User: Two sequences to start from. The target is a polymerase nucleotidyl transferase domain-containing protein from Spirochaetota, possibly one domain of it.
Target: MDINIADYSRTIKTILKHQLKTMILFGSRARGDFNPDSDYDFLIVLKHKEESLLDKIKNSQLDFLNQYDLLASCLVLDESEWKEEQKYPLGKNILKEGKIL
The binder is a nanobody, numbered sequentially along the chain shown.
Starting nanobody: QVQLQESGGGLVQPGGSLRLSCAASGRTGFIYSMSWFRQAPGKEREFVATARVLIGRTFYADSVQGRFTVSRDNAKNTVYLQMNSLKPEDTAVYYCAIKVLTSGLRSVRYWGQGTQVTVSS

This is the structural model for those sequences.
């Protein structure tokens, strides 16, 4: 596993703790067809979407950018939103090719 | 709203050198990556090199490592590709690309029009 993925996953789990239901890597980094310029795509599923949690995730993305010059692009959903997303192409692709972290 | 202008392409013999330039203009916002890609006839566009803006690092595709050098002019929002020891396999249209961070922490990529590089005897 890419050390950047492992480190970011640990950061998110630390800042969100029990509010984090699922974290999934998707996109080119999950498929393996990335290049050195490719950003990272993460799905973050929360028990409840609260502004304080969204702010923490935003700050972690800025830290990641400052550290790596790559974006940790985060799709943040609650459980009901994630269930709904699974009916559409993006959610289906995440289920098919995503890597649970 | 963002315009990328490549220059410096042309016809060169094997073993020769070329220097490509790409100037970004318009409302560029926060650029965090400046890159080069290329596309040969009948092939998919492929990554060549990238210059990371904040940390100042460069990365290269294996096929060009040691022969190509990417660099930036901080004052001009310009990225360069110095291509040495050119081979016929380097023949392609070379595209400049930048990544811009938007206020919503989303990445937007802009592409240039491309400049032809032909390596032939």
């Amino acid at each position: 596993m890419d050390i950047n993925i492992a480190d970011y996953s640990r950061t998110i789990k630390t800042i969100l703790k029990h509010q984090l239901k699922t974290m999934i890597l998707f996109g080119s980094r999950a498929r393996g067809d990335f290049n050195p310029d490719s950003d990272y795509d993460f799905l973050i599923v929360l028990k409840h979407k609260e502004e304080s949690l969204l702010d923490k995730i935003k700050n972690s993305q800025l830290d990641f950018l400052n550290q790596y010059d790559l974006l940790a692009s985060c799709l943040v959903l609650d459980e009901s939103e994630w269930k709904e997303e699974q009916k559409y192409p993006l959610g289906k692709n995440i289920l098919k090719e995503g890597k649970i972290l | 709203q963002v315009q990328l202008q490549e220059s410096g392409g042309g016809l060169v013999q094997p073993g020769g050198s070329l220097r490509l330039s790409c100037a970004a203009s318009g409302r560029t916002g926060f650029i965090y990556s400046m890159s080069w890609f290329r596309q040969a006839p009948g092939k998919e566009r492929e990554f060549v090199a990238t210059a990371r803006v904040l940390i100042g690092r460069t990365f290269y595709a294996d096929s060009v490592q040691g022969r190509f050098t990417v660099s930036r002019d901080n004052a001009k929002n310009t990225v360069y590709l110095q291509m040495n020891s050119l081979k016929p396999e380097d023949t392609a249209v070379y595209y400049c690309a930048i990544k811009v961070l938007t206020s919503g922490l989303r990445s937007v990529r802009y592409w240039g029009q491309g400049t032809q590089v032909t390596v032939s005897s």
Where do the two meet?

Expert: In the model, the nanobody covers two target loops, Asn35 to Asp39 and Asp69 to Leu71, plus helical residues from Lys58 to Tyr68. The site mixes acids (Asp37, Asp39, Asp69) with greasy side chains (Leu62, Leu65, Leu70, Leu71). No binding has been measured here: the structures and the verdicts on each edit are all computed predictions.

User: First trial: Leu54→Pro with Lys99→Phe. Does the pair do anything to binding at all?

Expert: Yes, it is predicted to weaken it greatly, so the working design stays as it was. The binder's Leu54, in CDR2, makes a backbone hydrogen bond to target Asp69 and rests against it. Lys99, in CDR3, forms salt bridges with target Asp37 and Asp39 and hydrogen-bonds to the backbone of Asp37. The variant can't be placed reliably, so its new contacts are unknown. Phenylalanine has no charge to offer those acids, a likely problem, but the trial doesn't separate the two edits.

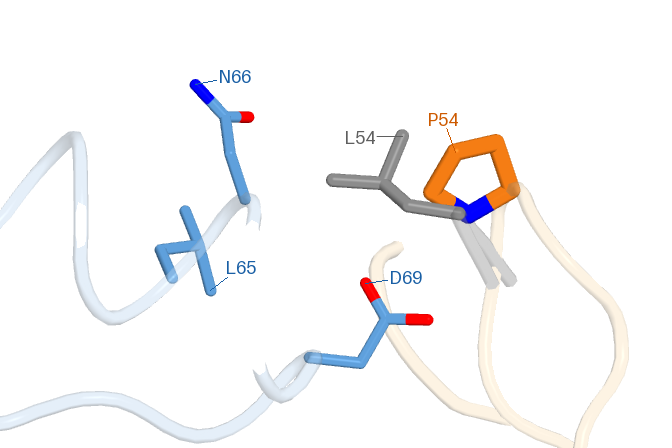
Leu54→Pro, old side chain gray and new one orange, with target Leu65, Asn66 and Asp69 in blue; the variant is laid onto the earlier design's pose. Here and below, any dashes link polar atoms that lie close in one sampled model; the description keeps to bonds found in a majority of the models.

User: Does Arg109→Glu make this binder stickier to the target?

Expert: No, about equally sticky by prediction, and the edit is not kept. Arg109, in CDR3, forms a salt bridge with target Asp37. Glu109 has no lasting contact with the target, as expected when an acid replaces the partner of another acid. Why that loss costs so little isn't clear from the contacts; perhaps Lys99, which also pairs with Asp37, covers for it.

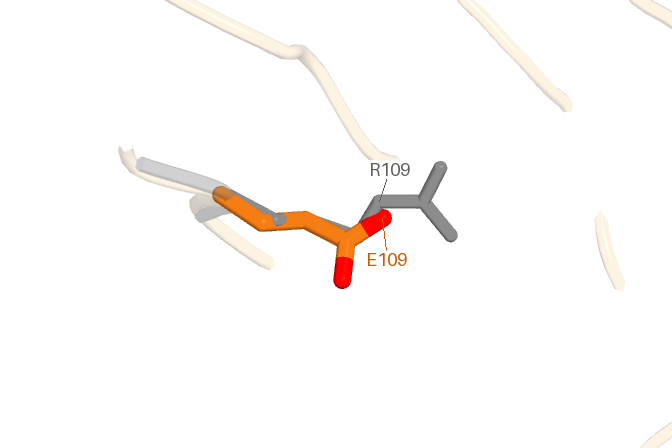
Arg109→Glu, with the old binder laid onto the new pose; no target residue is close enough to be drawn.

User: Tag the Phe59→Arg, Leu105→Lys variant: better, worse or tie?

Expert: Worse, and by a wide predicted margin; neither edit is kept. Phe59, in CDR2, lies against target Pro36. Leu105, in CDR3, nestles against target Lys58, Gln61 and Leu62. With both changed, the model finds no dependable placement. Lys105 would bring a positive charge towards Lys58, which may repel it, though the share of blame due to Arg59 is unknown.

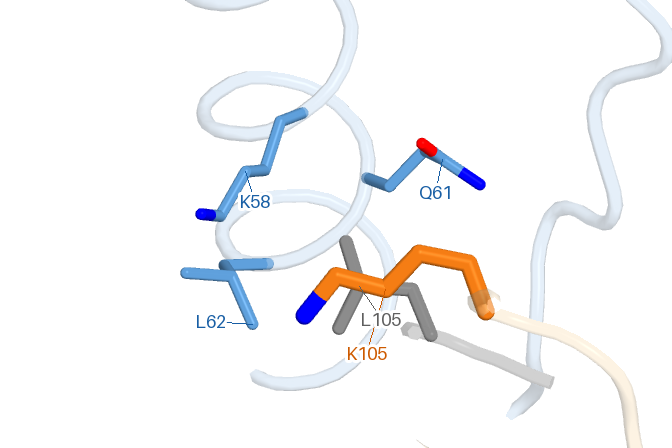
Leu105→Lys beside target Lys58, Gln61 and Leu62.

User: Does Lys99→Glu do anything to binding at all?

Expert: Yes, the prediction is that it weakens it severely, so Lys99 stays. This edit stands alone, so the drop belongs to position 99. The lysine's salt bridges with target Asp37 and Asp39 can't survive a switch to negative charge, and repulsion probably replaces attraction. No trustworthy pose emerges to show where Glu99 would go.

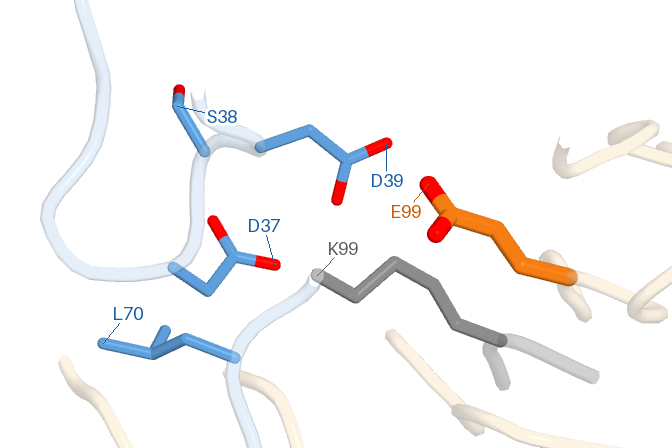
Lys99→Glu near target Asp37, Ser38, Asp39 and Leu70.

User: Does Leu54→Phe make the binder stickier?

Expert: No, about equally sticky in the prediction, and Leu54 remains. Phe54 keeps both the backbone hydrogen bond to target Asp69 and the contact against it. Nearby, the binder's Ile55 now touches target Tyr68, and Leu101 touches Leu65. The swap trades one greasy side chain for a larger one, which may be why so little changes.

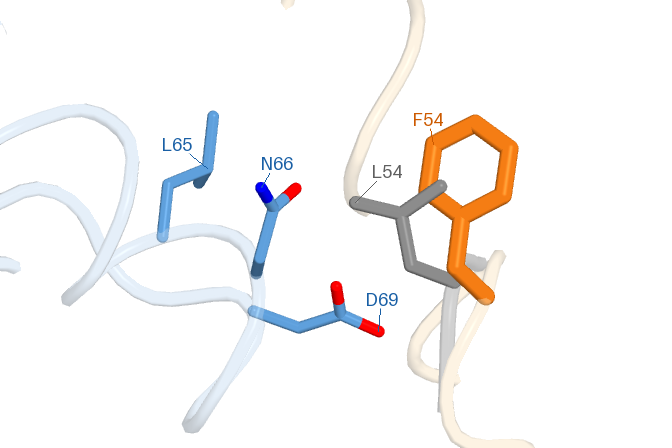
Leu54→Phe near target Leu65, Asn66 and Asp69.

User: Tag Val53→Arg: better, worse or tie?

Expert: Better, by prediction, and Arg53 joins the working design. Val53, in CDR2, offered target Asp69 only a backbone hydrogen bond. Arg53 lies against that aspartate and forms a salt bridge with it. The binder's Arg57 also gains a salt bridge with Asp69 and a hydrogen bond to the backbone of Gln67, while Ile55 lets go of Asp69. Positive charge meeting an acid is the likely benefit.

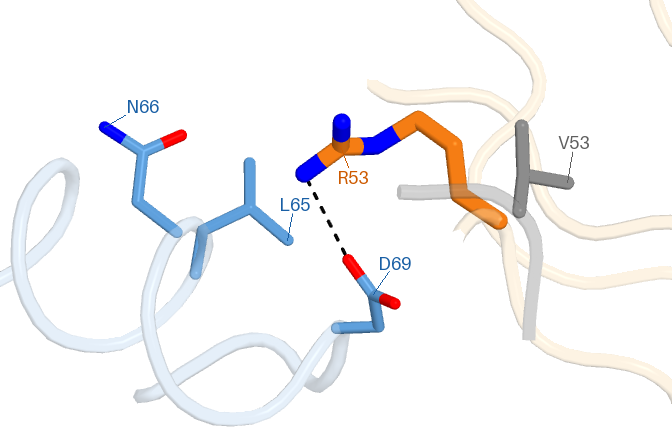
Val53→Arg near target Leu65, Asn66 and Asp69.

User: Next, Phe30→Ser with Tyr32→Arg. Does that do anything to binding?

Expert: Yes, it is expected to weaken it, so both originals stay. Phe30, in CDR1, only grazes target Leu65, and Ser30 loses even that. Tyr32, also in CDR1, hydrogen-bonds to target Asp39 and lies against Leu65, Leu70 and Leu71. Arg32 keeps Leu65 and gains a salt bridge with Asp69, but gives up the rest. The new charge pair apparently doesn't repay the lost aromatic contact, though the edits came together.

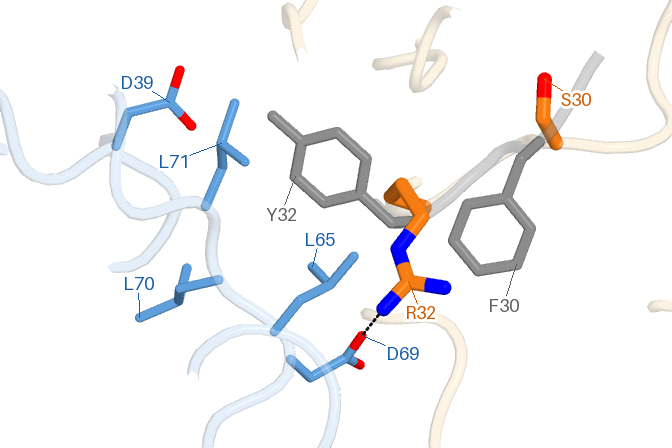
Tyr32→Arg and Phe30→Ser, with target Asp39, Leu65, Asp69, Leu70 and Leu71.

User: Does Tyr32→Ser plus Arg53→Tyr make the working design stickier?

Expert: No, less sticky, according to the prediction; neither edit is kept. Ser32 is too small to replace the tyrosine's contacts and holds nothing on the target. Tyr53 only brushes target Asp69, where Arg53 had a salt bridge. Both losses plausibly hurt, but this trial can't apportion them.

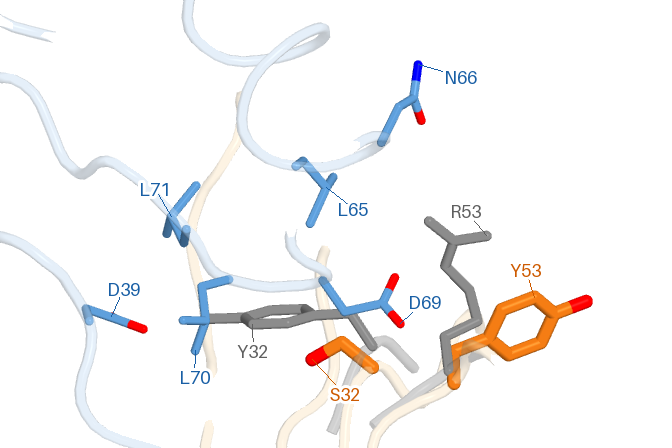
Tyr32→Ser and Arg53→Tyr, with target Asp39, Leu65, Asn66, Asp69, Leu70 and Leu71.

User: Tag the Leu54→Glu, Gly104→Asp variant: better, worse or tie?

Expert: Better, by prediction, and both edits are carried forward. The contacts don't explain it. Glu54 loses the leucine's hold on target Asp69, and two acids side by side would not normally attract. Asp104, in CDR3, comes just within reach of target Lys58, an opposite charge that might help slightly. Which edit matters remains open.

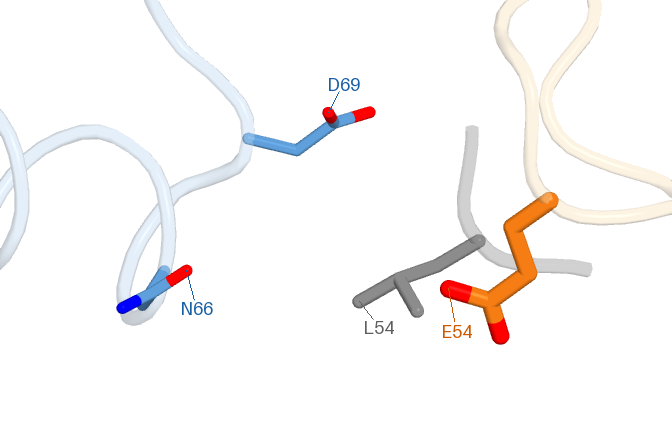
Leu54→Glu near target Asn66 and Asp69.

User: And Arg52→Gly with Phe59→Ala: anything to binding at all?

Expert: Yes, the prediction says it strengthens it, and both edits enter the working design. Arg52, in CDR2, had a salt bridge with target Asp69 and hydrogen bonds to the backbone of Pro36 and Asp69; Gly52 leaves only a faint touch on Asp69. Ala59 still rests against Pro36, despite its smaller size. Arg53 and Arg57 continue to serve Asp69, so a third arginine there may have been dispensable. The pair can't be credited separately.

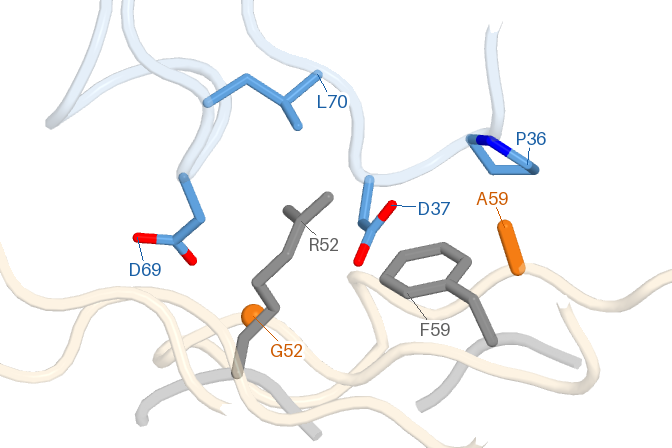
Arg52→Gly and Phe59→Ala, with target Pro36, Asp37, Asp69 and Leu70.

User: Does Gly52→Lys with Arg53→His make it stickier?

Expert: No, far less sticky by prediction, so Gly52 and Arg53 stay. Lys52 lies against target Asp69 but forms no salt bridge, while His53 loses the arginine's salt bridge, backbone hydrogen bond and contact there. The poorer charge pairing at Asp69 may contribute, yet it hardly accounts for so large a drop, and the edits aren't separated.

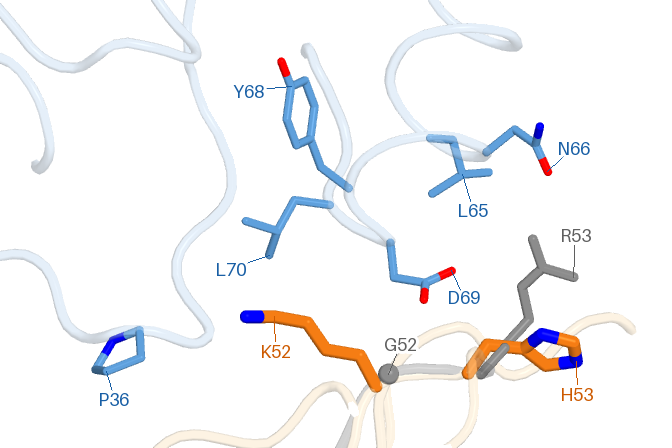
Arg53→His and Gly52→Lys, with target Pro36, Leu65, Asn66, Tyr68, Asp69 and Leu70.

User: Tag Glu54→Asn: better, worse or tie?

Expert: Tie, as predicted, and Glu54 stays. In the working design, Glu54 makes a backbone hydrogen bond to target Asp69. Asn54 keeps it, adds a side-chain hydrogen bond and sits against the aspartate. Elsewhere Phe30 loses Leu65, Arg53 loses some contact with Asp69, and Arg57 loses its contact against Gln67. Gains and losses may roughly cancel.

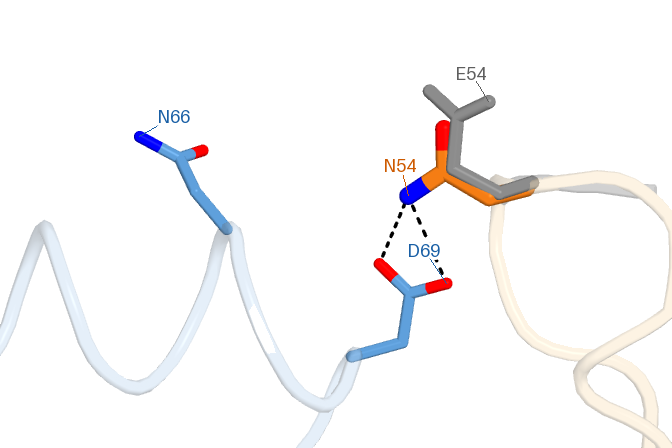
Glu54→Asn near target Asn66 and Asp69.

User: Does Lys99→Asn with Leu105→Gln do anything to binding?

Expert: Yes, it is predicted to weaken it drastically, and neither edit is kept. Lys99 holds target Asp39 by a salt bridge and the backbone of Asp37 by a hydrogen bond; Leu105 covers Lys58, Gln61 and Leu62. No reliable pose shows what replaces them. Asparagine is polar but uncharged, so losing the salt bridge is a plausible cause, with Gln105 a possible accomplice.

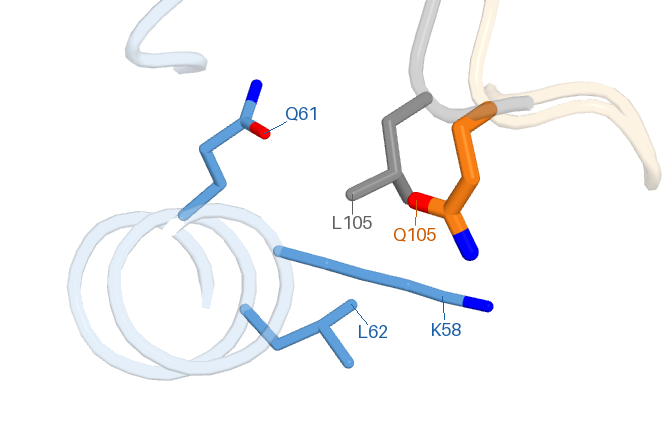
Leu105→Gln near target Lys58, Gln61 and Leu62, with the variant laid onto the earlier design's pose.

User: Does Tyr32→Val plus Arg53→Met make the binder stickier?

Expert: No, about equally sticky in the prediction, and the working design is unchanged. Val32 keeps target Leu65 but loses Asp39, Leu70 and Leu71. Met53 only skims Asp69, without the salt bridge. Ile55 picks up contacts with Tyr68 and Asp69, which may compensate in part. The result warns against treating either original side chain as indispensable.

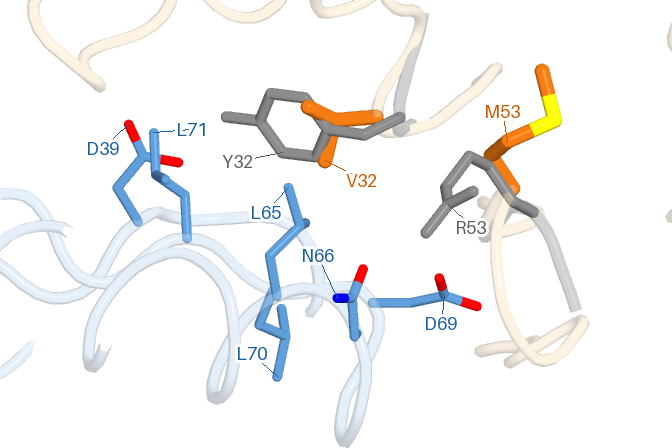
Tyr32→Val and Arg53→Met, with target Asp39, Leu65, Asn66, Asp69, Leu70 and Leu71.

User: Tag Phe30→Leu with Leu105→Gln: better, worse or tie?

Expert: Worse, by prediction, so both originals stay. Phe30 rests against target Leu65; the smaller Leu30 scarcely reaches it. Gln105 gains a hydrogen bond to the backbone of Lys58 and keeps Leu62, but leaves Gln61. A polar side chain probably suits this partly greasy patch less well, though Leu30 may share the blame.

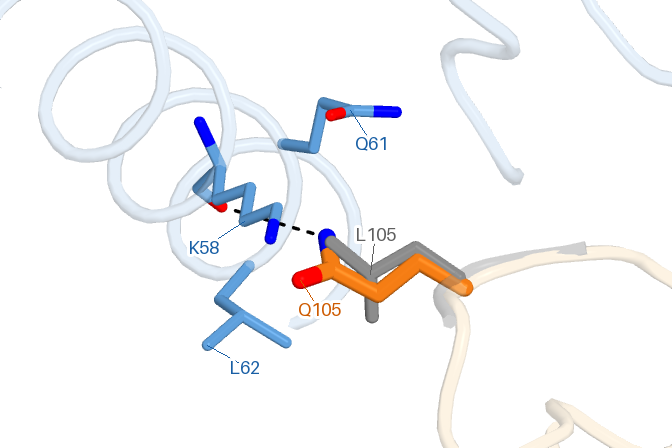
Leu105→Gln near target Lys58, Gln61 and Leu62.

User: Does Tyr32→His with Ser35→Gly do anything to binding at all?

Expert: Yes, the model expects it to weaken it very substantially; neither edit is kept. His32 turns to target Asp69 for hydrogen bonds and keeps Leu65, but abandons Asp39, Leu70 and Leu71. Gly35 has no side chain to replace the hydrogen bond from Ser35, in CDR1, to Asp37. Arg53 also loses its salt bridge with Asp69, perhaps because His32 now competes for it.

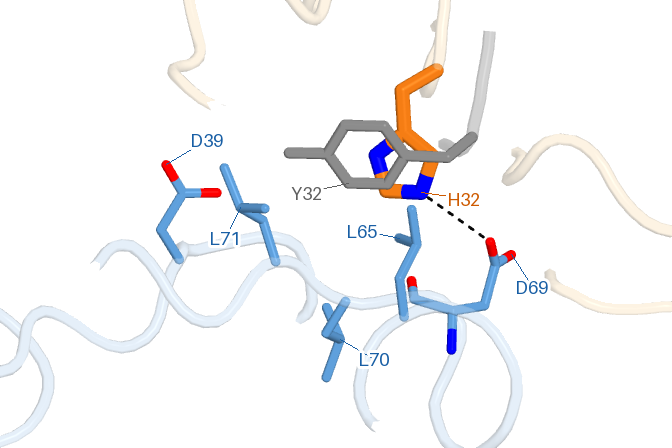
Tyr32→His near target Asp39, Leu65, Asp69, Leu70 and Leu71.

User: Does Tyr32→Leu plus Leu105→Tyr make it stickier?

Expert: No, less sticky by prediction, and the working design stands. Leu32 still lies against target Leu65 and Leu71 but can't hydrogen-bond to Asp39 through its side chain. Tyr105 keeps Gln61 and Leu62 and loses Lys58. Greasy contact alone may not replace what Tyr32 does, but the two edits are tangled together.

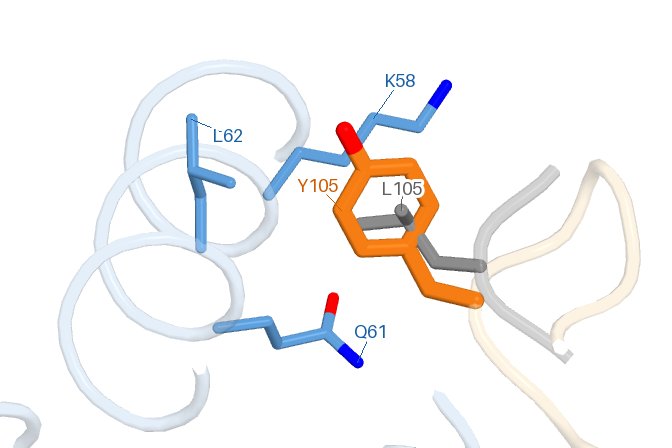
Leu105→Tyr near target Lys58, Gln61 and Leu62.

User: Where does that leave the working design, and what does this target want from a binder?

Expert: The best design overall carries Arg52→Gly, Val53→Arg, Leu54→Glu, Phe59→Ala and Gly104→Asp, and is predicted to bind far better than the start.
Final nanobody: QVQLQESGGGLVQPGGSLRLSCAASGRTGFIYSMSWFRQAPGKEREFVATAGREIGRTAYADSVQGRFTVSRDNAKNTVYLQMNSLKPEDTAVYYCAIKVLTSDLRSVRYWGQGTQVTVSS

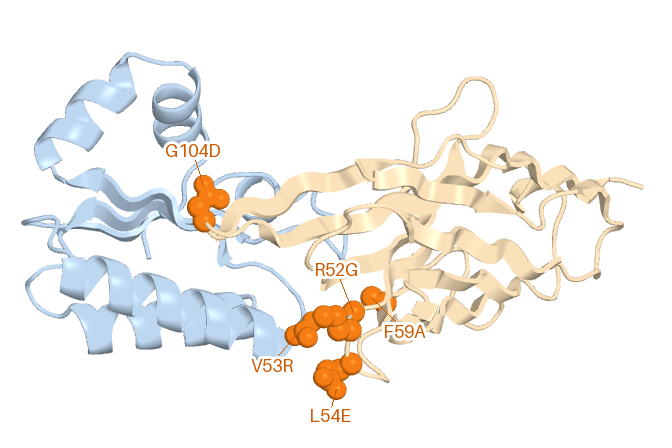
The whole final complex, target pale blue and binder pale orange, with side chains that differ from the start as orange spheres.

The predictions favor positive charge facing the target's acids. Lys99 is the firmest case: glutamate alone is severely damaging there, and the pairs containing phenylalanine or asparagine fare as badly. Arg53 helps on its own against Asp69, though methionine there, paired with Val32, ties. Arg109 looks tolerant.

At position 32, a tyrosine that both hydrogen-bonds to Asp39 and covers the leucines is the safest choice; no replacement improves on it, and only the valine pair ties. Position 105 favors leucine against Lys58, Gln61 and Leu62, since pairs bringing lysine, glutamine or tyrosine all lose. Phe30 and Ser35 also look worth keeping, on evidence from paired edits only.

Positions 52 and 59 accept small residues, glycine and alanine, while the pairs that put lysine at 52 or arginine at 59 do badly. Position 54 tolerates phenylalanine, glutamate and asparagine; proline appears only in a failing pair. Above all, avoid negative charge at 99, and don't assume that a new contact with Asp69 repays what is lost elsewhere.